User: My starting design is a 92-residue minibinder against a DUF3846 domain-containing protein from Brevibacterium. How does it sit?

Target: MNHTALRIDTDGTHRAVTIGSDDCLPRELGCDYIDCVVFTLTATAESIDVWVDDEGAFNQEANVLGTIALKEVCGTSATEYFAYQHVLYGPLLITGSGEELSSISEAAARAIASKLETYLNANL

Starting binder: SSEREELLEFVKERAENVSELIAELGGEDPEELIERLKKQWEEWEELEASDLSDAQVLEKAVLILAGLSRIEKLIKRAKRRKKRRKRKKRRR

Co-folded model of the target and the binder:
């Protein structure tokens, strides 16, 4: 069954991606080992899974705009957010959260993309 | 603004914590980790002195936090290497 994920690259661009199965996640991210960080959106209380390269901190660029977009949809101050969350590295692949792979909701994808586009258009 | 000052102080405290972690690693001095931390201190000083917008300050602060987090992960990897060396020494 196909699922929709939101991909965010380190340059702040984003696109929808179709994921067929769990083993597509490492291939899409271009790495051998992946990690998952779970976030809860303030507006809807919806949980999302953010998939990343498990070794990204060692060999990938920081995903600055993606990290900021996620901080914004969690609705906390920067100091509160970074007290328990870290900067993400490399491309981000965002899906719904659950026991099995699931699509990111259209509402969550739109909320994250909207924040991302605001920062992308404001800076270079 | 008060939020900007809070963020800058938070990043400074994180850098100080990383400095303490490097010192605790001890023994053979990890020159790469010290150089990485020095670069983050320089970026922080430049940011504190800057006249950037709040959005730009956040972006640069996140870059500094990323560099500090990378140092923390390198410290953890170095500690695992030292633990493995101690285990081999005990077998001899």

Model: Binder helix 3 supplies most of the interface. Its stretch from L58 to A66 covers a largely hydrophobic surface that includes target V64, I68, F82, V87 and Y89. Farther along, binder R70, K73, L74 and R77 lie over target A57 and F58. From helix 1, binder L7 and F10 reach target A78, T79, F82 and A83. All structures and outcomes here are computed, with no experimental backing.

User: Binder A66 rests against target V87 and Y89, with a backbone hydrogen bond to the latter. Would A66->Y be worth keeping?

Model: No, predicted binding declines sharply. The candidate has no reliable pose, probably because a tyrosine ring cannot fit where the helix runs so close to the target.

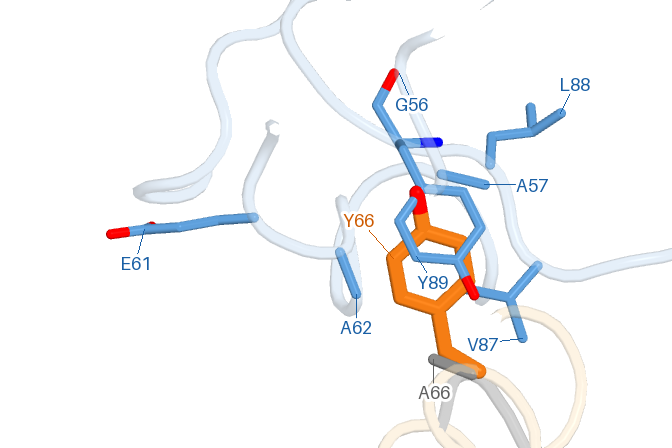
A66->Y laid onto the earlier pose near target V87 and Y89, with the old side chain gray, the new one orange and target residues blue. Each close-up shows one of several predicted models, with close polar atoms joined by dashes; the text counts only contacts that most of the models share.

User: Binder L7 contacts target A78 and T79, while binder S69 grazes target H86 and Y89. Is L7->K + S69->L better, worse or a tie?

Model: Far worse in the prediction, with no dependable placement. Lysine may bring charge into a nonpolar contact, or leucine may crowd the target loop, but the two effects cannot be separated.

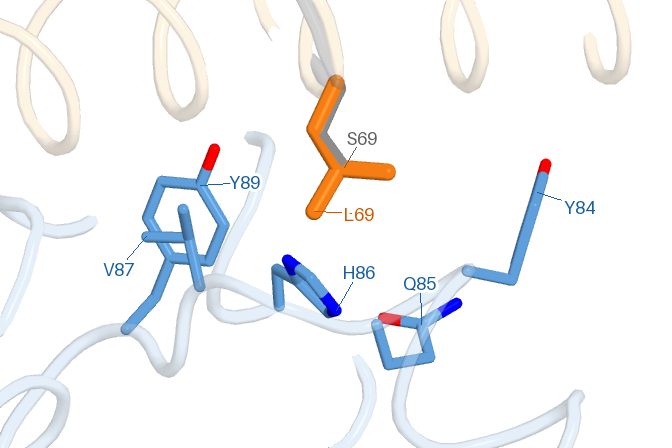
S69->L beside target H86, V87 and Y89.

User: Binder E59 touches target V64, L65 and I68 and hydrogen-bonds to target N123. The binder's own L65 meets target F82. Does E59->A + L65->F bind more tightly than the best design so far?

Model: No, it is predicted to bind about as tightly, so the starting design stays. Binder A59 gives up the glutamate's contacts but, along with binder Q56, picks up target L124. Binder F65 still meets target F82, suggesting that another sizeable hydrophobic residue can serve there.

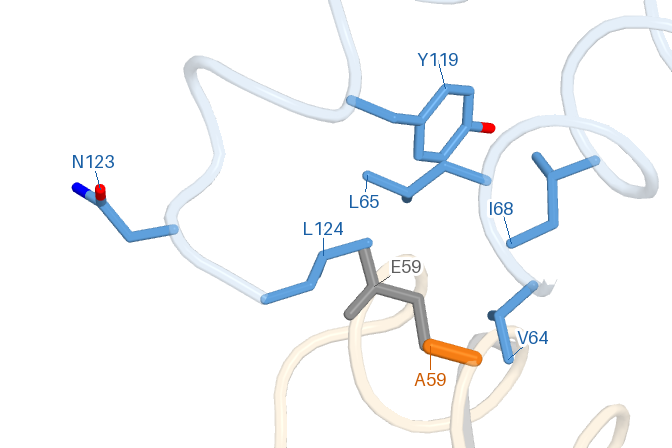
E59->A near target V64, L65, I68, N123 and L124.

User: Binder F10 lies on target T79, F82 and A83. Binder R70 leans on target A57 and hydrogen-bonds to its backbone. Would F10->L + R70->W be worth adopting?

Model: No, modelled binding falls steeply. Binder L10 loses target A83. Binder W70 keeps the hydrogen bond but moves onto target F58, which binder L74 no longer touches. The bulky ring may displace its neighbour, though either change could be responsible.

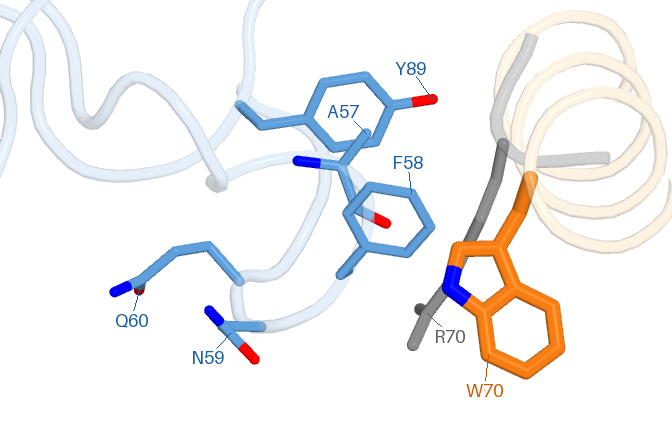
R70->W beside target A57, F58 and Q60.

User: Binder L63 touches target V64, and binder R77 touches target F58. How would you tag L63->I + R77->N?

Model: Worse, as predicted. Both positions keep their partners, but the pose shifts, and binder E59 loses its contact with target L65 and its hydrogen bond to target N123. Isoleucine's different branching or asparagine's shorter reach may reseat the helix.

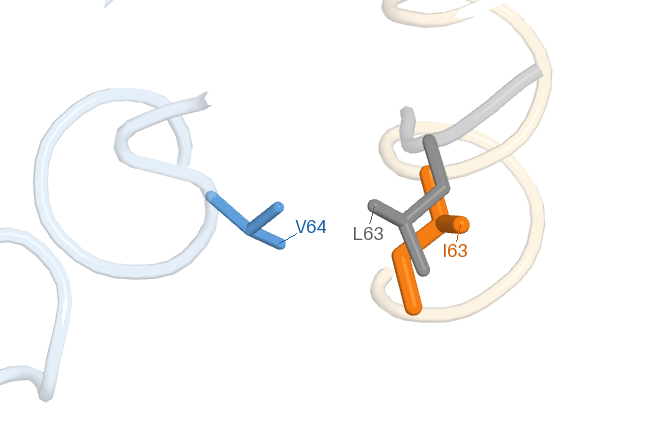
L63->I next to target V64.

User: Binder L65 sits against target F82, and binder A66 against target V87 and Y89. Does L65->W + A66->L bind more tightly?

Model: No, it is expected to bind far less tightly, and no trustworthy pose emerges. Crowding at binder position 66 would agree with the tyrosine result, although the tryptophan may also be too large.

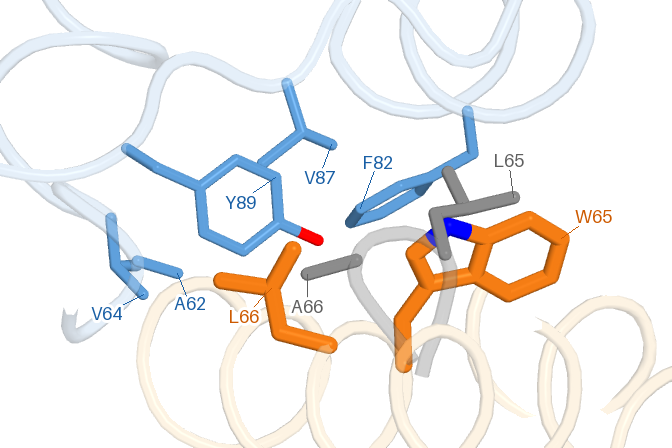
L65->W + A66->L near target F82, V87 and Y89.

User: Binder L58 contacts target I68. Is L58->F worth keeping?

Model: No, predicted binding drops a long way. The ring retains target I68 and adds target K71, A78 and Y119. These contacts do not explain the loss, but they show that touching more residues need not mean a better fit.

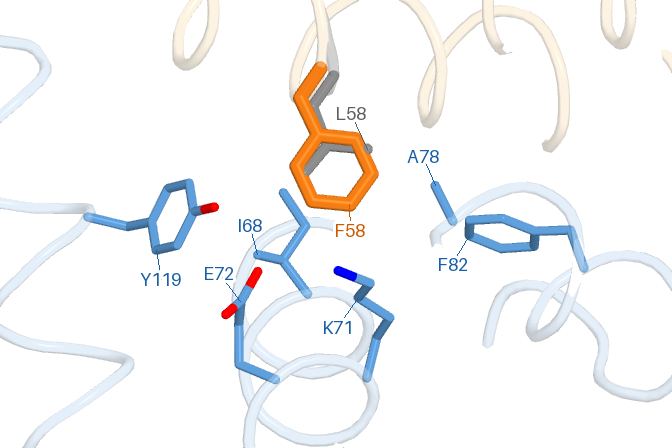
L58->F among target I68, K71, A78 and Y119.

User: Binder V62 nestles among target V64, I68, F82 and V87. Better, worse or a tie for V62->L?

Model: Much worse, by the prediction. Leucine trades target V87 for T67, while binder E59 loses target L65 and I68. The site seems sized for valine, so a longer side chain may lever the neighbouring turn away.

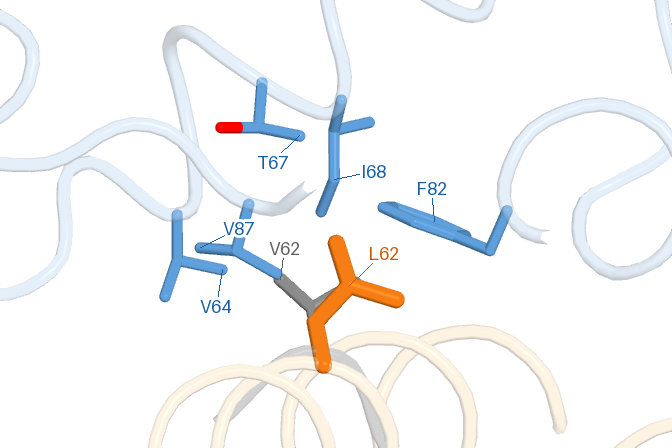
V62->L among target V64, T67, I68, F82 and V87.

User: Binder E72, in helix 3, has no lasting contact with the target. Does E72->P tighten binding?

Model: No, computed binding is far weaker. Proline has no steady partner either, though binder S69 gains a hydrogen bond to target Y89. Proline lacks the backbone NH that a helix needs, so it probably distorts the main binding helix.

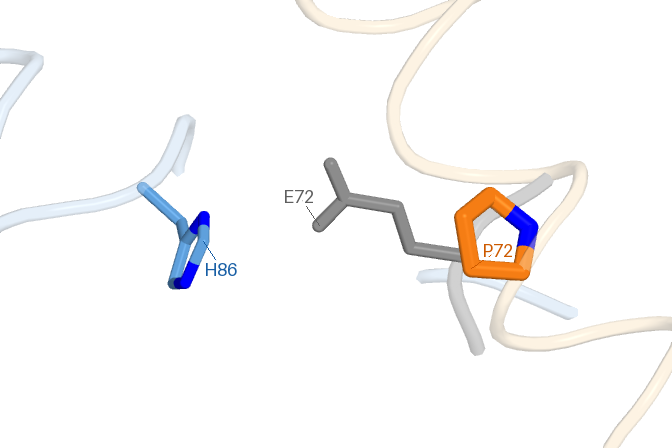
E72->P shown with target H86.

User: Would L65->A be worth adopting, where the binder's leucine meets target F82?

Model: No, predicted binding declines greatly. Alanine loses target F82 and only brushes target V87. This single change suggests that the position needs enough hydrophobic bulk to reach the aromatic ring.

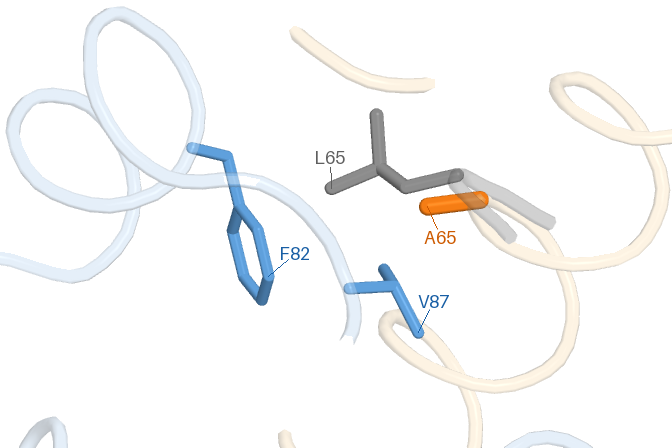
L65->A near target F82 and V87.

User: Binder A66 contacts target V87 and Y89, and binder K73 lies across target A57 and F58. Which tag fits A66->V + K73->W?

Model: Worse, by a wide predicted margin. Binder V66 touches target A62 and V87 but loses target Y89, hydrogen bond included, and binder W73 keeps only target A57. Binder E59 also loses target I68, and binder V62 loses target V87. Valine may wedge the helix outward, though the tryptophan could contribute.

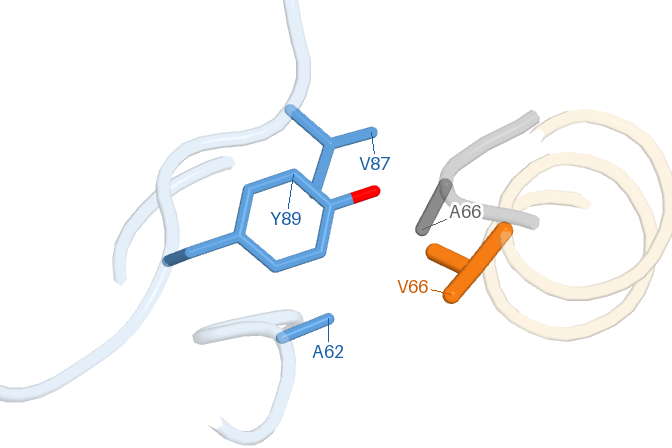
A66->V beside target A62, V87 and Y89.

User: At that same alanine, against target V87 and Y89, does A66->G give tighter binding?

Model: Yes, it is predicted to bind more tightly and becomes the best design so far. Glycine gives up the side-chain packing but keeps the backbone hydrogen bond to target Y89. Binder R70 now also engages target Q60 and Y89. Glycine usually costs helix stability, but here losing the methyl group probably lets the helix settle closer.

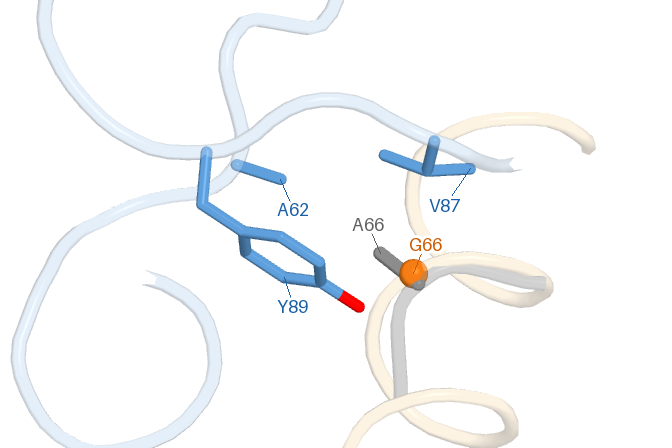
A66->G beside target A62, V87 and Y89.

User: With G66 carried forward, binder V62 touches target V64, T67, I68, F82 and V87, and binder R70 hydrogen-bonds to target A57, Q60 and Y89. Would V62->Y + R70->N be worth keeping?

Model: No, expected binding is far poorer, and the pose is uncertain. Tyrosine may overfill a site that already disfavors leucine, and asparagine may be too short to replace arginine's contacts.

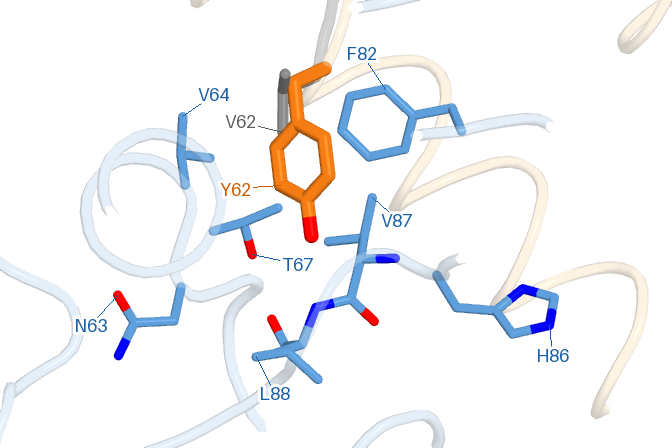
V62->Y laid onto the earlier pose near target V64, T67, F82 and V87.

User: Binder A55 just grazes target Y119. Is A55->L better, worse or a tie?

Model: Far worse in the model. Leucine packs against target Y119, but binder E59 loses target I68 and Y119 while gaining target V64. The larger side chain may compete for space with the next helical turn.

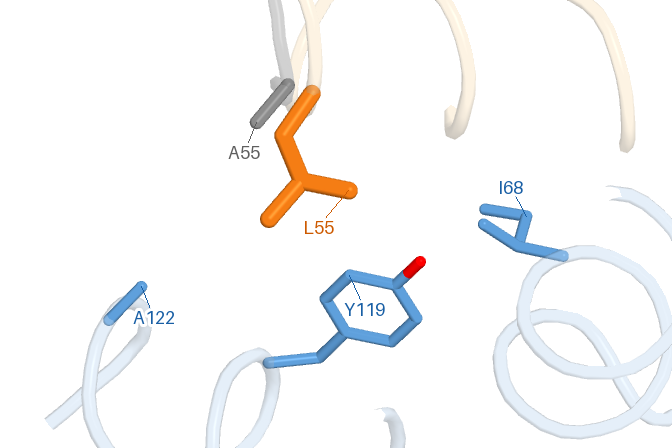
A55->L near target I68, Y119 and A122.

User: Binder F10 now contacts target T79 and F82, and binder E59 contacts target L65, I68 and Y119. Does F10->A + E59->Y bind more tightly?

Model: No, predicted binding is about level, so neither change is kept. Binder A10 only skims target T79, binder Y59 lies on target V64, L65 and L124, and binder S69 gains a hydrogen bond to target Y89. Either the phenylalanine is dispensable or the new contacts offset its loss.

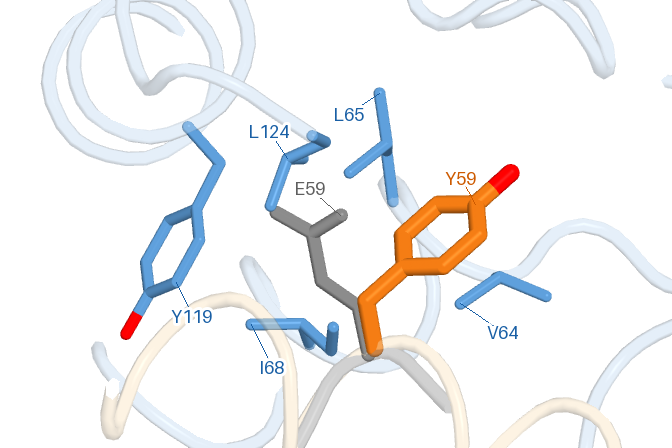
E59->Y among target V64, L65 and L124.

User: Binder E3 lightly touches target S77, while binder R70 bonds to target A57, Q60 and Y89. Is E3->F + R70->M worth adopting?

Model: No, modelled binding deteriorates badly, with no convincing pose. Methionine cannot donate arginine's side-chain hydrogen bonds, which is a plausible cause, although the phenylalanine's share is unknown.

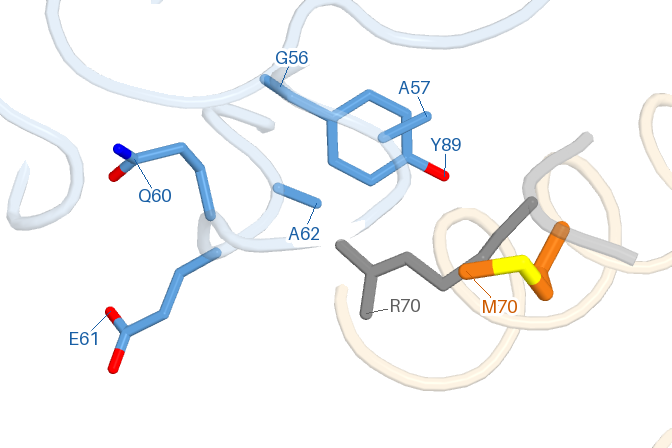
R70->M near target A57, Q60 and Y89.

User: Binder S53 is in a loop with no steady target partner, and binder L65 meets target F82. How would you tag S53->N + L65->D?

Model: Much worse, with no reliable predicted placement. A short, charged aspartate probably suits the aromatic surface poorly, in keeping with the alanine result, but the loop change is not tested alone.

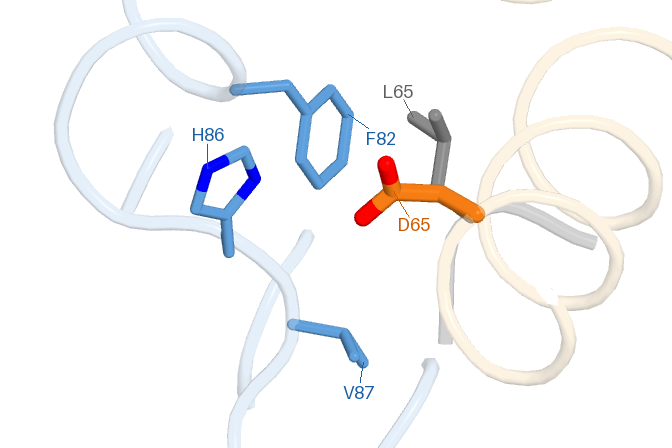
L65->D near target F82, H86 and V87.

User: Binder G66 makes a backbone hydrogen bond to target Y89. Does G66->F bind more tightly?

Model: No, predicted binding is far weaker, and no clear pose remains. As with the other large residues here, the ring probably keeps the helix from approaching the target.

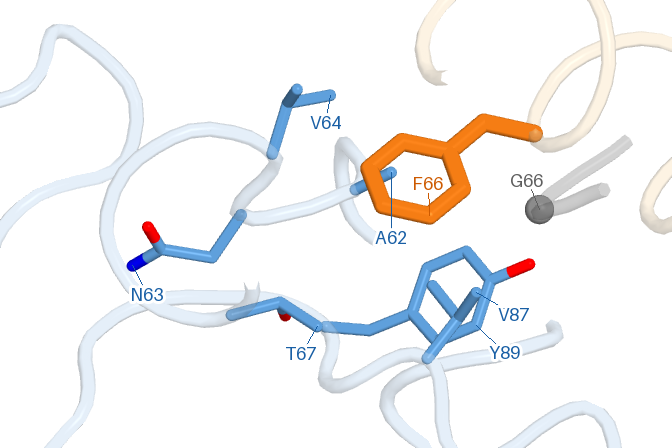
G66->F among target A62, V64, V87 and Y89.

User: Binder E6 brushes target T79, and binder E59 rests on target L65, I68 and Y119. Would E6->L + E59->I be worth keeping?

Model: Yes, predicted binding improves, and both changes are kept. Binder L6 still only brushes target T79. Binder I59 holds the glutamate's partners and adds target N123, while binder Q56 gains a hydrogen bond to the backbone of target A122. Isoleucine plausibly suits this nonpolar patch better than a charged residue, though neither change is isolated.

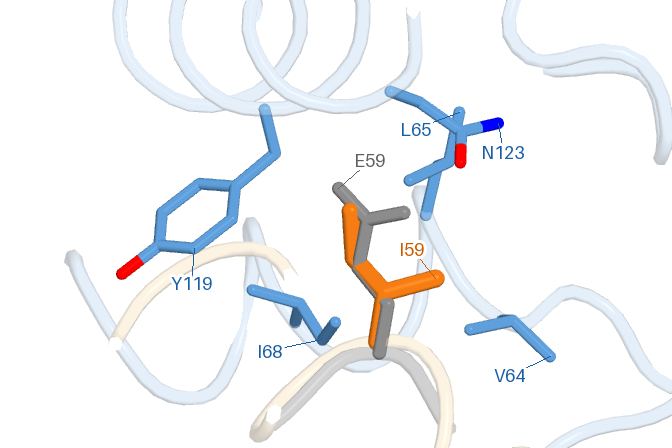
E59->I among target L65, I68, Y119 and N123.

User: Which design is best overall?

Model: The one carrying E6->L + E59->I + A66->G. It has a confidently modelled interface and is predicted to bind far better than the start.

Final binder: SSERELLLEFVKERAENVSELIAELGGEDPEELIERLKKQWEEWEELEASDLSDAQVLIKAVLILGGLSRIEKLIKRAKRRKKRRKRKKRRR

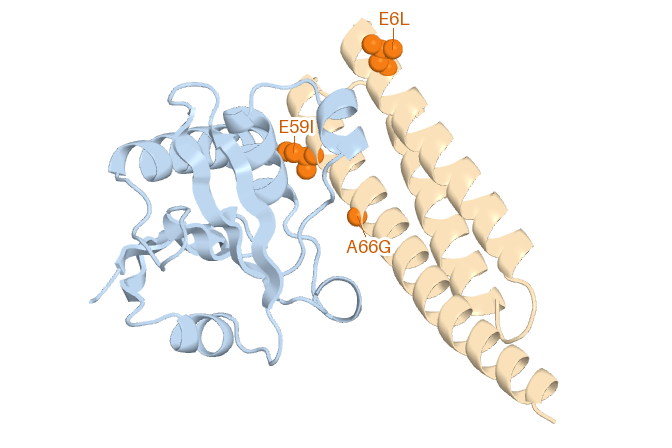
The whole final complex, with the target pale blue, the binder pale orange and the side chains that differ from the start as orange spheres.

User: What does this target want from a binder?

Model: The predictions favor an unbroken helix lying close to the target, with glycine at binder position 66 making a backbone hydrogen bond to target Y89. Every candidate with something larger than alanine there fares far worse.

Around it, they favor hydrophobic side chains of moderate size. Binder V62 fits among target V64, T67, I68 and F82, and binder L58 and I59 cover target I68 and Y119. Binder L63 meets target V64, and binder L65 reaches target F82. Binder position 59 appears fairly tolerant, as may position 10 on helix 1, though that evidence comes from paired changes.

Farther along, the favored design keeps binder R70 for its hydrogen bonds to the backbone of target A57 and Q60, with the long side chains of binder K73, L74 and R77 over target F58. Support for the arginine also rests on paired changes.

The predictions argue against added bulk at binder positions 55, 58, 62 and 66, a small or charged residue at 65, and proline within the binding helix.